A phenylalanine on an exposed strand of the target, a TIGR02588 family protein from Cyanophyceae, offered a binder both backbone groups for strand pairing and an aromatic ring for side-chain contact.

Target sequence: MAALILLGLVGLIFFDWQTNQNRPPAFAVAVSEAVRVTDGRYYVPFAITNTGGRIARMVQVTAELDIAGVDEETGEQQIDFLSGHETKAGSFVFTHDPQVGDLVVRVASYRLP

The starting design was a minibinder of 73 residues: SIEEAYEALEREADELLEEARERGDPEAIRAIAIAAARIAQELADGDGPEQVAVVLKKGGRLRLRIYRVEPHQ

Structure prediction before any mutation:
């Protein structure tokens, strides 16, 4: 009885681990509402997580800030490697207050190893 | 349809995000985004390179949007 239960549990853990490791990259990008203002510049922190199991390379993160009546502000950053389940943080800098417009921070492209 | 499922996910997430923003809980905001990305990946049956972004709307409101991104070779 105990041996069969143990083998079953080990099998389920191994299967779940193996399936998770094979999931393609997927991304969760979150901006922080804690915008910092210094010398007329607006610093917006963000965090990006690879929710898949496979590593992503050369992850291009873009920011697009759209304020009515103002030319769009954009930014781009590259993350060289983002491992499965890894979270990395960064920030984008703007000349206008993001809270008066629409800001999207997302992955524009990436590569597989 | 998968589009209807994504729209439902976005609506549910938006409600949770607004609550997290009002109480000043950035860890909850990130957790909601991660959970939504996992759900979106399951809805796509692991086939799609989905991403979830928490976007900032006018007035400091937060919304969740699902985007596709395909790898380059």
């Amino acid at each position: 009885m105990a041996a069969l239960i143990l083998l079953g549990l080990v099998g389920l853990i191994f299967f779940d681990w193996q399936t998770n490791q094979n999931r393609p990259p997927a991304f969760a990008v979150a901006v922080s509402e804690a915008v910092r203002v210094t010398d007329g510049r607006y610093y917006v922190p963000f965090a990006i997580t690879n929710t898949g199991g496979r590593i992503a390379r050369m992850v291009q993160v873009t920011a697009e800030l759209d304020i009515a009546g103002v030319d769009e502000e954009t930014g781009e950053q590259q993350i060289d490697f983002l491992s499965g389940h890894e979270t990395k943080a960064g920030s984008f800098v703007f000349t206008h207050d993001p809270q008066v417009g629409d800001l999207v921070v997302r992955v524009a492209s990436y590569r597989l190893p | 349809s998968i589009e209807e499922a994504y729209e439902a996910l976005e609506r549910e997430a938006d409600e949770l995000l607004e609550e997290a923003r009002e109480r000043g809980d950035p860890e909850a905001i990130r957790a909601i985004a991660i959970a939504a990305a996992r759900i979106a990946q399951e809805l796509a049956d692991g086939d799609g390179p989905e991403q979830v972004a928490v976007v900032l709307k006018k007035g400091g409101r937060l919304r969740l949007r699902i985007y596709r991104v395909e790898p380059h070779q």

Every structure and binding outcome described here was computed rather than measured.

The binder's first strand paired with that phenylalanine, F27, and with target V29 and L103. Its second helix lay against target A28, T49 and T51, and its tail reached target Y110. Each mutant was compared with the template, the best design up to that point. Mutated positions always refer to the binder.

## Mutant 1: position 50

The mutation E to L at position 50 replaced a first-strand glutamate whose backbone paired with target F27. Predicted binding was improved, and this mutant became the template. Leucine kept the pairing without adding contacts, while binder P71 lost touch with target L112, so the contacts did not explain the gain.

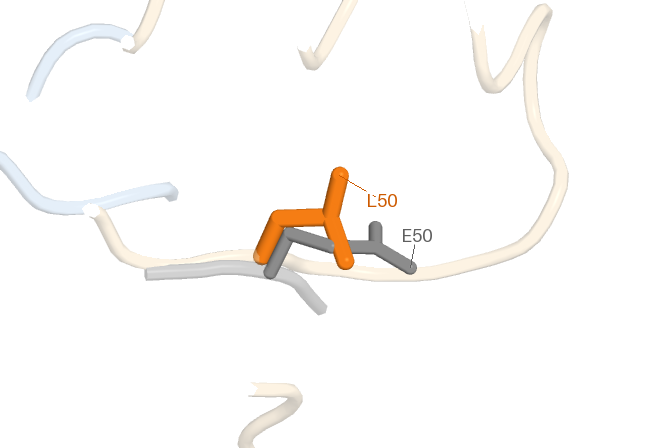
E to L at position 50, with the old side chain gray and the new one orange; target residues, blue in other close-ups, are too distant to be drawn. Dashes in these pictures mark polar contacts in a single prediction; the text goes by what most predictions agree on, which may be fewer bonds.

## Mutant 2: position 56

Binder L56 rested against target P98 and L103 and paired with the L103 backbone. Changing L to Q was predicted to be harmless, and the template was retained. Glutamine preserved only the pairing, suggesting that the backbone mattered more here than the side chain.

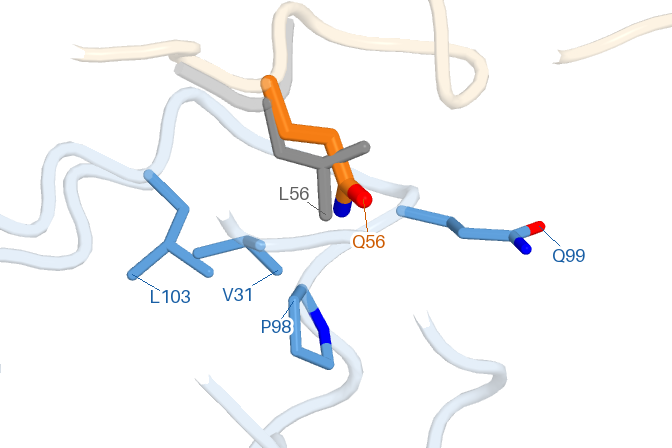
L to Q at position 56, with target V31, P98, Q99 and L103.

## Mutant 3: positions 37, 49, 50 and 67

This mutant combined A to P at position 37, P to L at 49, L to E at 50 and Y to H at 67. On the target, the alanine had touched A28 and T51, the proline Y110, the leucine the F27 backbone, and the tyrosine V104 and R106.

The set was computed to be highly unfavorable and was discarded. The binder shifted: its P37 met target F27 and A28, its L49 grazed target P24, its E50 contacted target P24 and Y110, and its H67 had no steady partner. Proline may have distorted the helix, but no mutation could be blamed individually.

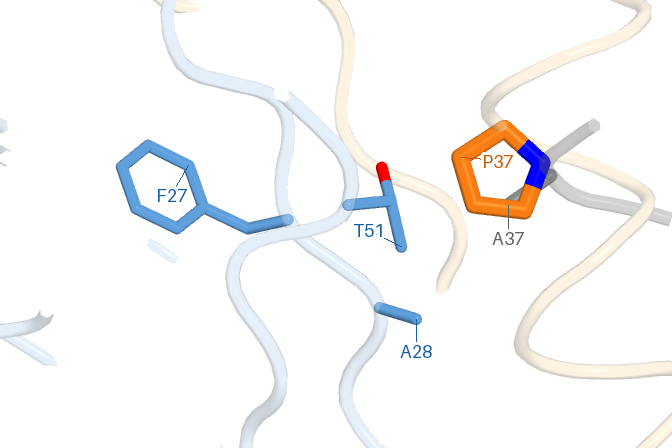
A to P at position 37, with target F27, A28 and T51.

## Mutant 4: position 49

P to G at position 49 removed a loop proline that leaned on target Y110. The mutation was predicted to boost binding and was carried forward. The glycine backbone formed hydrogen bonds with target P25 and Y110, and binder Q41 gained contacts with target R23 and P24. Glycine's flexibility probably let the backbone pairing extend into the loop.

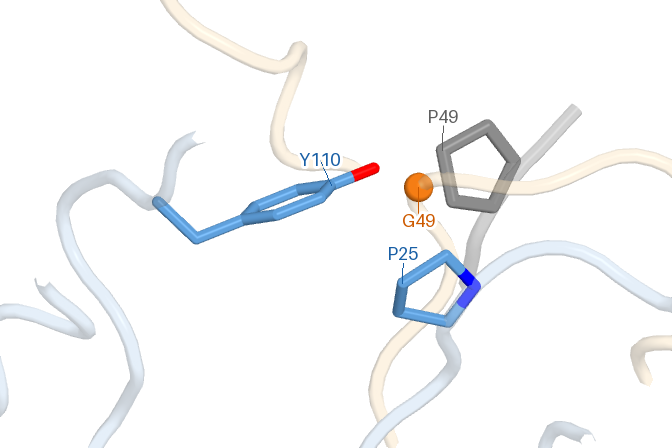
P to G at position 49, with target P25 and Y110.

## Mutant 5: position 56

L to Q at position 56 was repeated on the new template, where leucine still touched target P98 and L103. Predicted binding was unchanged, and leucine stayed. Glutamine again held the backbone pairing. Binder K57 lost its salt bridge to target D102, apparently at little cost.

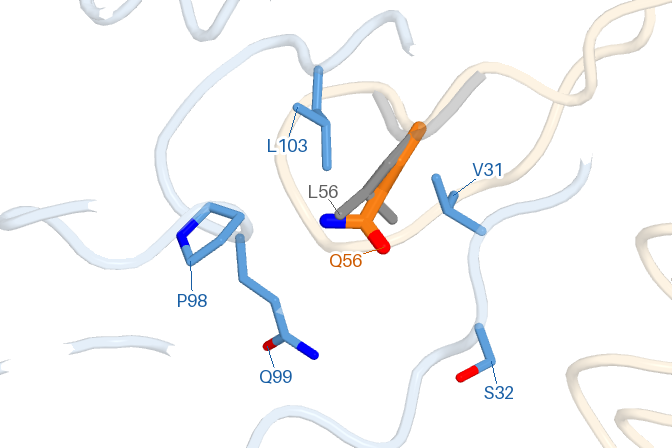
L to Q at position 56, with target V31, S32, P98, Q99 and L103.

## Mutant 6: position 71

In the binder's tail, P71 lay against target Y110 and L112. P to R at this position was predicted to be harmless but was not adopted. Arginine touched the same residues, which may explain the tolerance, and binder E70 gained a backbone hydrogen bond with target Y110.

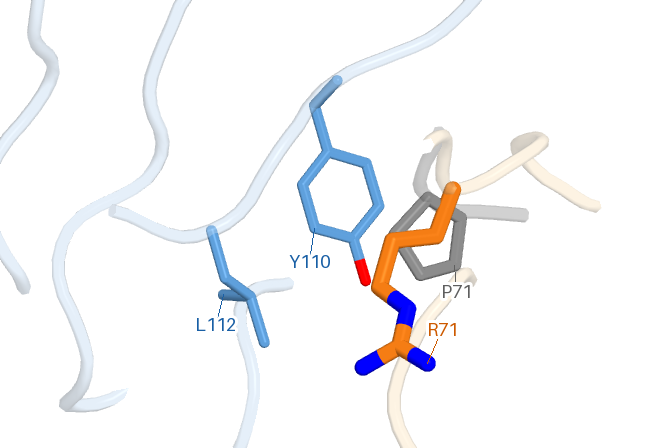
P to R at position 71, with target Y110 and L112.

## Mutant 7: positions 5, 53, 56 and 57

The mutations were A to E at position 5, A to I at 53, L to Q at 56 and K to L at 57. Binder A5 had no steady target contact, and A53 only grazed target V29, V105 and R106. The leucine touched target P98 and L103, and the lysine formed a salt bridge with target D102.

The combination was computed to be favorable, and all four entered the template. Binder I53 settled against target V29 and R106, and binder P26 gained a hydrogen bond to target S32. The glutamate stayed off the interface, the glutamine kept the backbone pairing, and the new leucine only brushed target G101 and D102. Isoleucine suits strands and plausibly filled space left by alanine, although its contribution was not isolated.

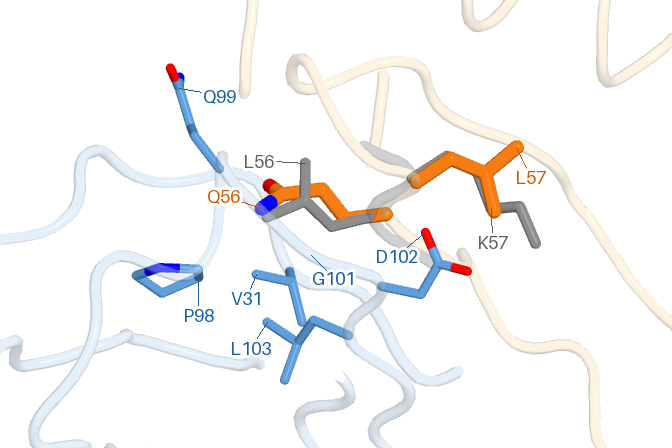
L to Q at position 56 and K to L at 57, with target P98, G101, D102 and L103 among those drawn.

## Mutant 8: position 53

I to K at position 53 replaced the side chain lying against target V29 and R106. This was predicted to diminish binding, so isoleucine remained. Lysine touched target V104 instead and brought its positive charge near R106. Repulsion and the lost hydrophobic contact with V29 were the likely causes.

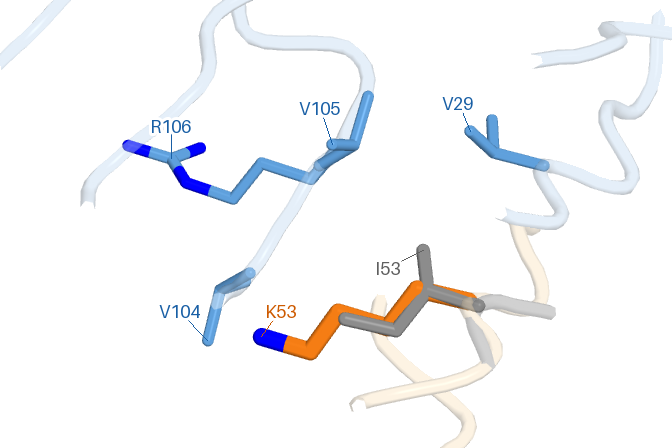
I to K at position 53, with target V29, V104, V105 and R106.

## Mutant 9: positions 34, 42, 46 and 50

I to K at position 34 came with E to L at 42, G to E at 46 and L to F at 50. On the target, the isoleucine had touched T49, the glutamate had formed a salt bridge with R23, the glycine had skimmed R23 and P24, and the leucine had paired with F27.

Predicted binding was greatly reduced, and the template stood. The lysine still touched target T49, and the phenylalanine kept the pairing and added target A26, but binder L42 and E46 made no steady contact. Losing the salt bridge was one possible cause among several.

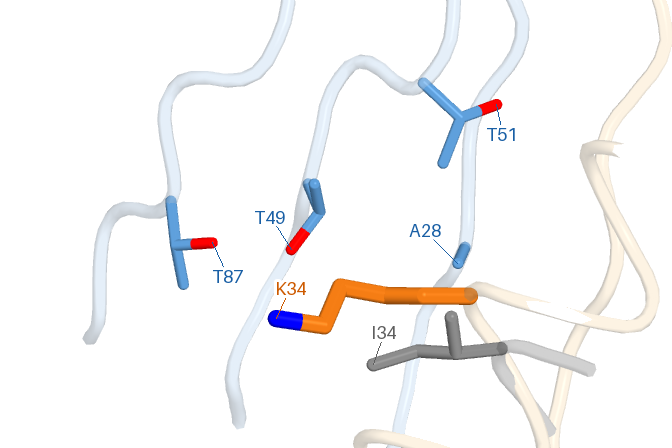
I to K at position 34, with target A28, T49, T51 and T87.

## Mutant 10: position 71

P to Q at position 71 replaced the proline beside target Y110 and L112. The mutation was computed to be neutral and was not kept. Glutamine retained both contacts and hydrogen-bonded to Y110, while binder R30 formed a salt bridge with target E33. Such polar bonds may merely have replaced bonds to water.

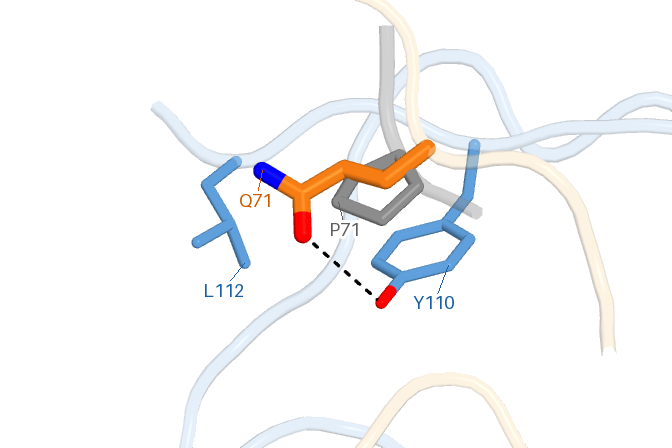
P to Q at position 71, with target Y110 and L112.

## Mutant 11: positions 26, 33, 46 and 73

This mutant carried P to T at position 26, A to I at 33, G to V at 46 and Q to D at 73. The proline had contacted target S32 and E33. The others had lightly touched the target: alanine at A28 and A30, glycine at R23 and P24, and glutamine at R111.

Together they were predicted to be very harmful and were dropped. Threonine only grazed target S32, and valine had no steady partner, although isoleucine pressed against target A28 and A30 and the aspartate backbone bonded to target R111. Binder Q41 and V54 lost contacts with target P24 and A30, respectively. Crowding beneath the helix or loss of the loop glycine may have contributed.

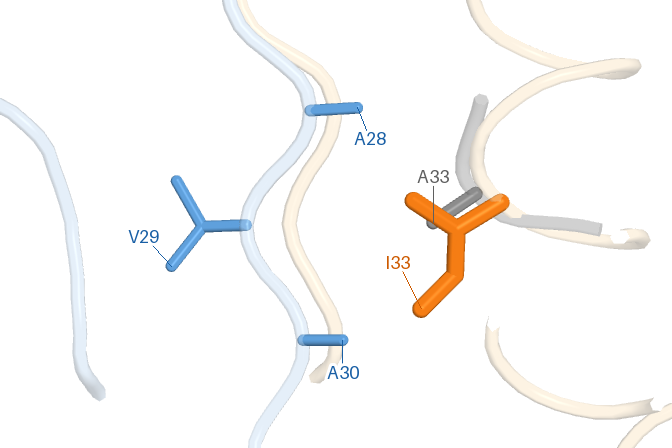
A to I at position 33, with target A28, V29 and A30.

## Mutant 12: position 30

Binder R30, on the second helix, made marginal contact with target A30, A47 and T87. With R to M at this position, predicted binding was unchanged, as was the template. Methionine nestled against target A28, A47 and I48, but binder P26 lost its hydrogen bond to target S32, perhaps offsetting the gain.

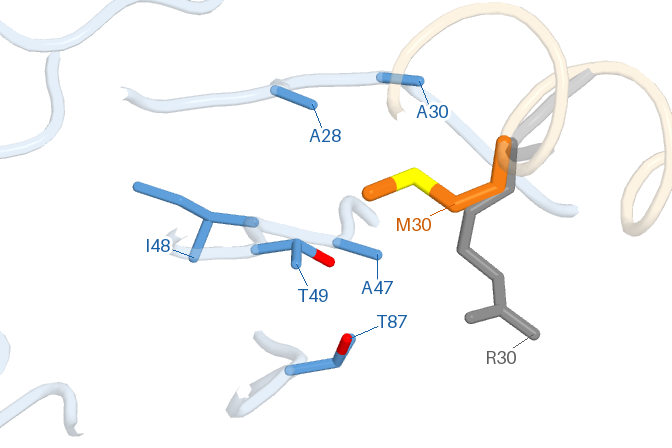
R to M at position 30, with target A28, A30, A47, I48, T49 and T87.

## Mutant 13: position 69

V to L at position 69 enlarged a side chain touching target F27, V107 and Y110. It was predicted to be harmless, and valine was retained. Leucine exchanged target F27 for A108 and added a backbone hydrogen bond to Y110, so this hydrophobic patch seemed to accept either residue.

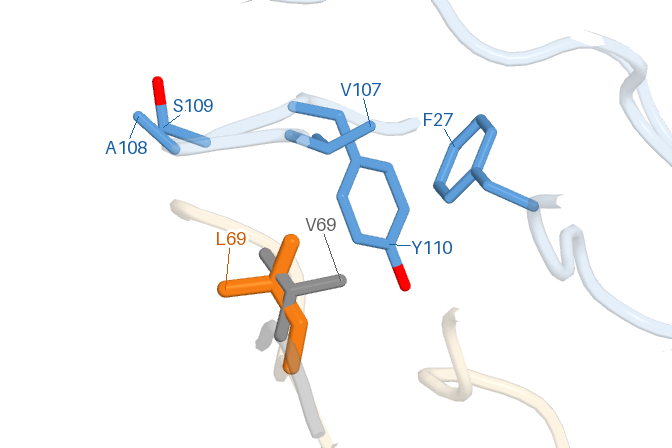
V to L at position 69, with target F27, V107, A108, S109 and Y110.

## Mutant 14: position 72

Binder H72 touched target S109 and R111 and paired with the Y110 backbone. Changing H to R was computed to be neutral and was not adopted. Arginine kept the S109 contact and the pairing, which probably mattered more than its proximity to the like charge of target R111.

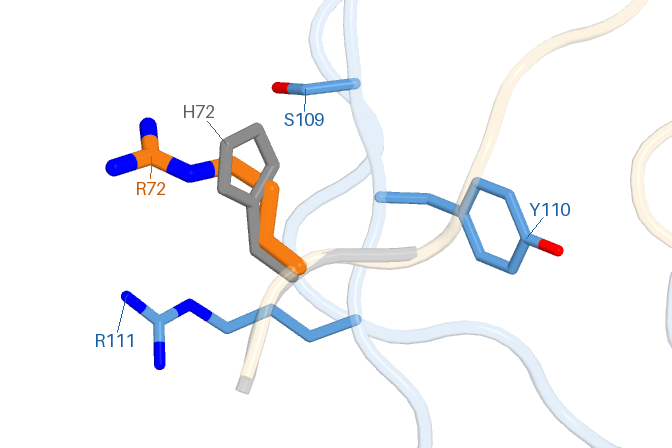
H to R at position 72, with target S109, Y110 and R111.

## Mutant 15: positions 42, 51, 53 and 56

E to P at position 42 accompanied Q to Y at 51, I to Y at 53 and Q to A at 56. The old residues had, respectively, formed a salt bridge with target R23, contacted target F27 and V107, touched target V29 and R106, and paired with target L103.

The set was predicted to diminish binding sharply and was rejected. Proline lost the salt bridge, and binder Y51 lacked glutamine's hydrogen bond to the target V107 backbone. Binder Y53 made only glancing contacts, while alanine kept the pairing. Any of these losses, or helix strain from proline, could have been responsible.

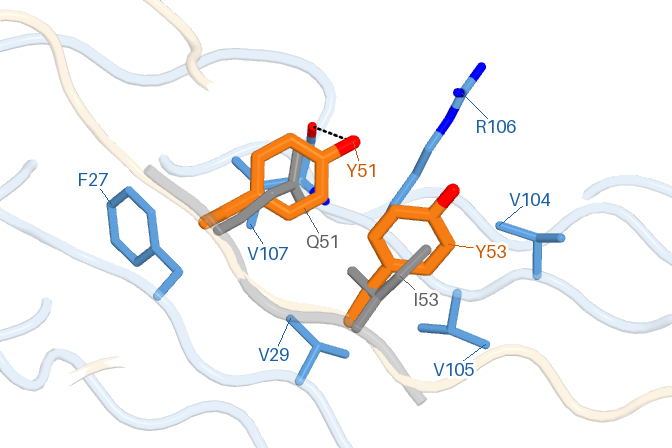
Q to Y at position 51 and I to Y at 53, with target F27, V29 and V104 through V107.

## Mutant 16: position 71

P to R at position 71 was repeated on the current template, whose proline still touched target Y110 and L112. Predicted binding was again unchanged, and proline stayed. Arginine preserved both contacts, probably through the nonpolar part of its side chain.

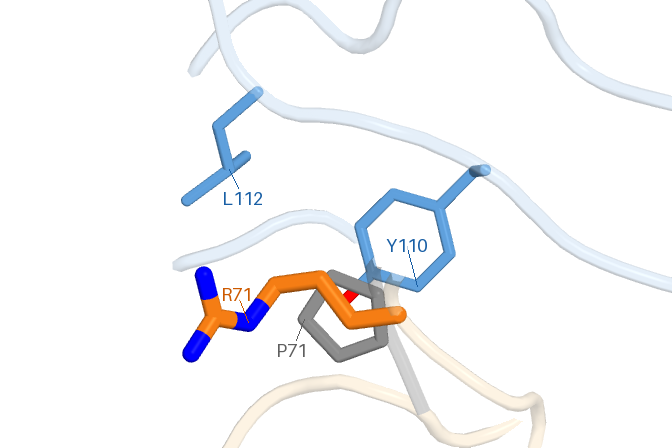
P to R at position 71, beside target Y110 and L112.

## The resulting design

Mutant 7 was the best overall, with predicted binding greatly improved over the start and a confidently modelled interface. It carried E5, G49, L50, I53, Q56 and L57.

Final sequence: SIEEEYEALEREADELLEEARERGDPEAIRAIAIAAARIAQELADGDGGLQVIVVQLKGGRLRLRIYRVEPHQ

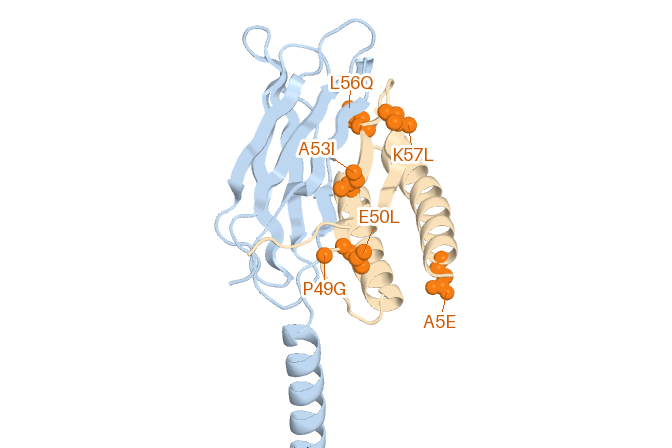
The final complex, with the target pale blue, the binder pale orange and side chains that differ from the start as orange spheres.

The predictions favored a binder built around backbone pairing: positions 49 to 54 with target P25, F27 and V29, positions 56 to 59 with target L103, G101 and Q99, and position 72 with target Y110. They preferred glycine to proline at 49, leucine to glutamate at 50, and hydrophobic isoleucine to lysine at 53. The best model also placed a small A37 against target A28 and T51, an acidic E42 beside target R23, and a hydrogen-bonding Q51 at target V107, although these were never varied alone. Position 69 accepted valine or leucine, and 30, 56, 71 and 72 tolerated the single mutations tried.

The predictions argued most directly against a positive charge at 53, near target R106. With less certainty, because the mutations came in groups, they disfavored new prolines within the second helix, bulky residues at 33, 51 and 53, replacement of binder G46, and loss of the salt bridge to target R23.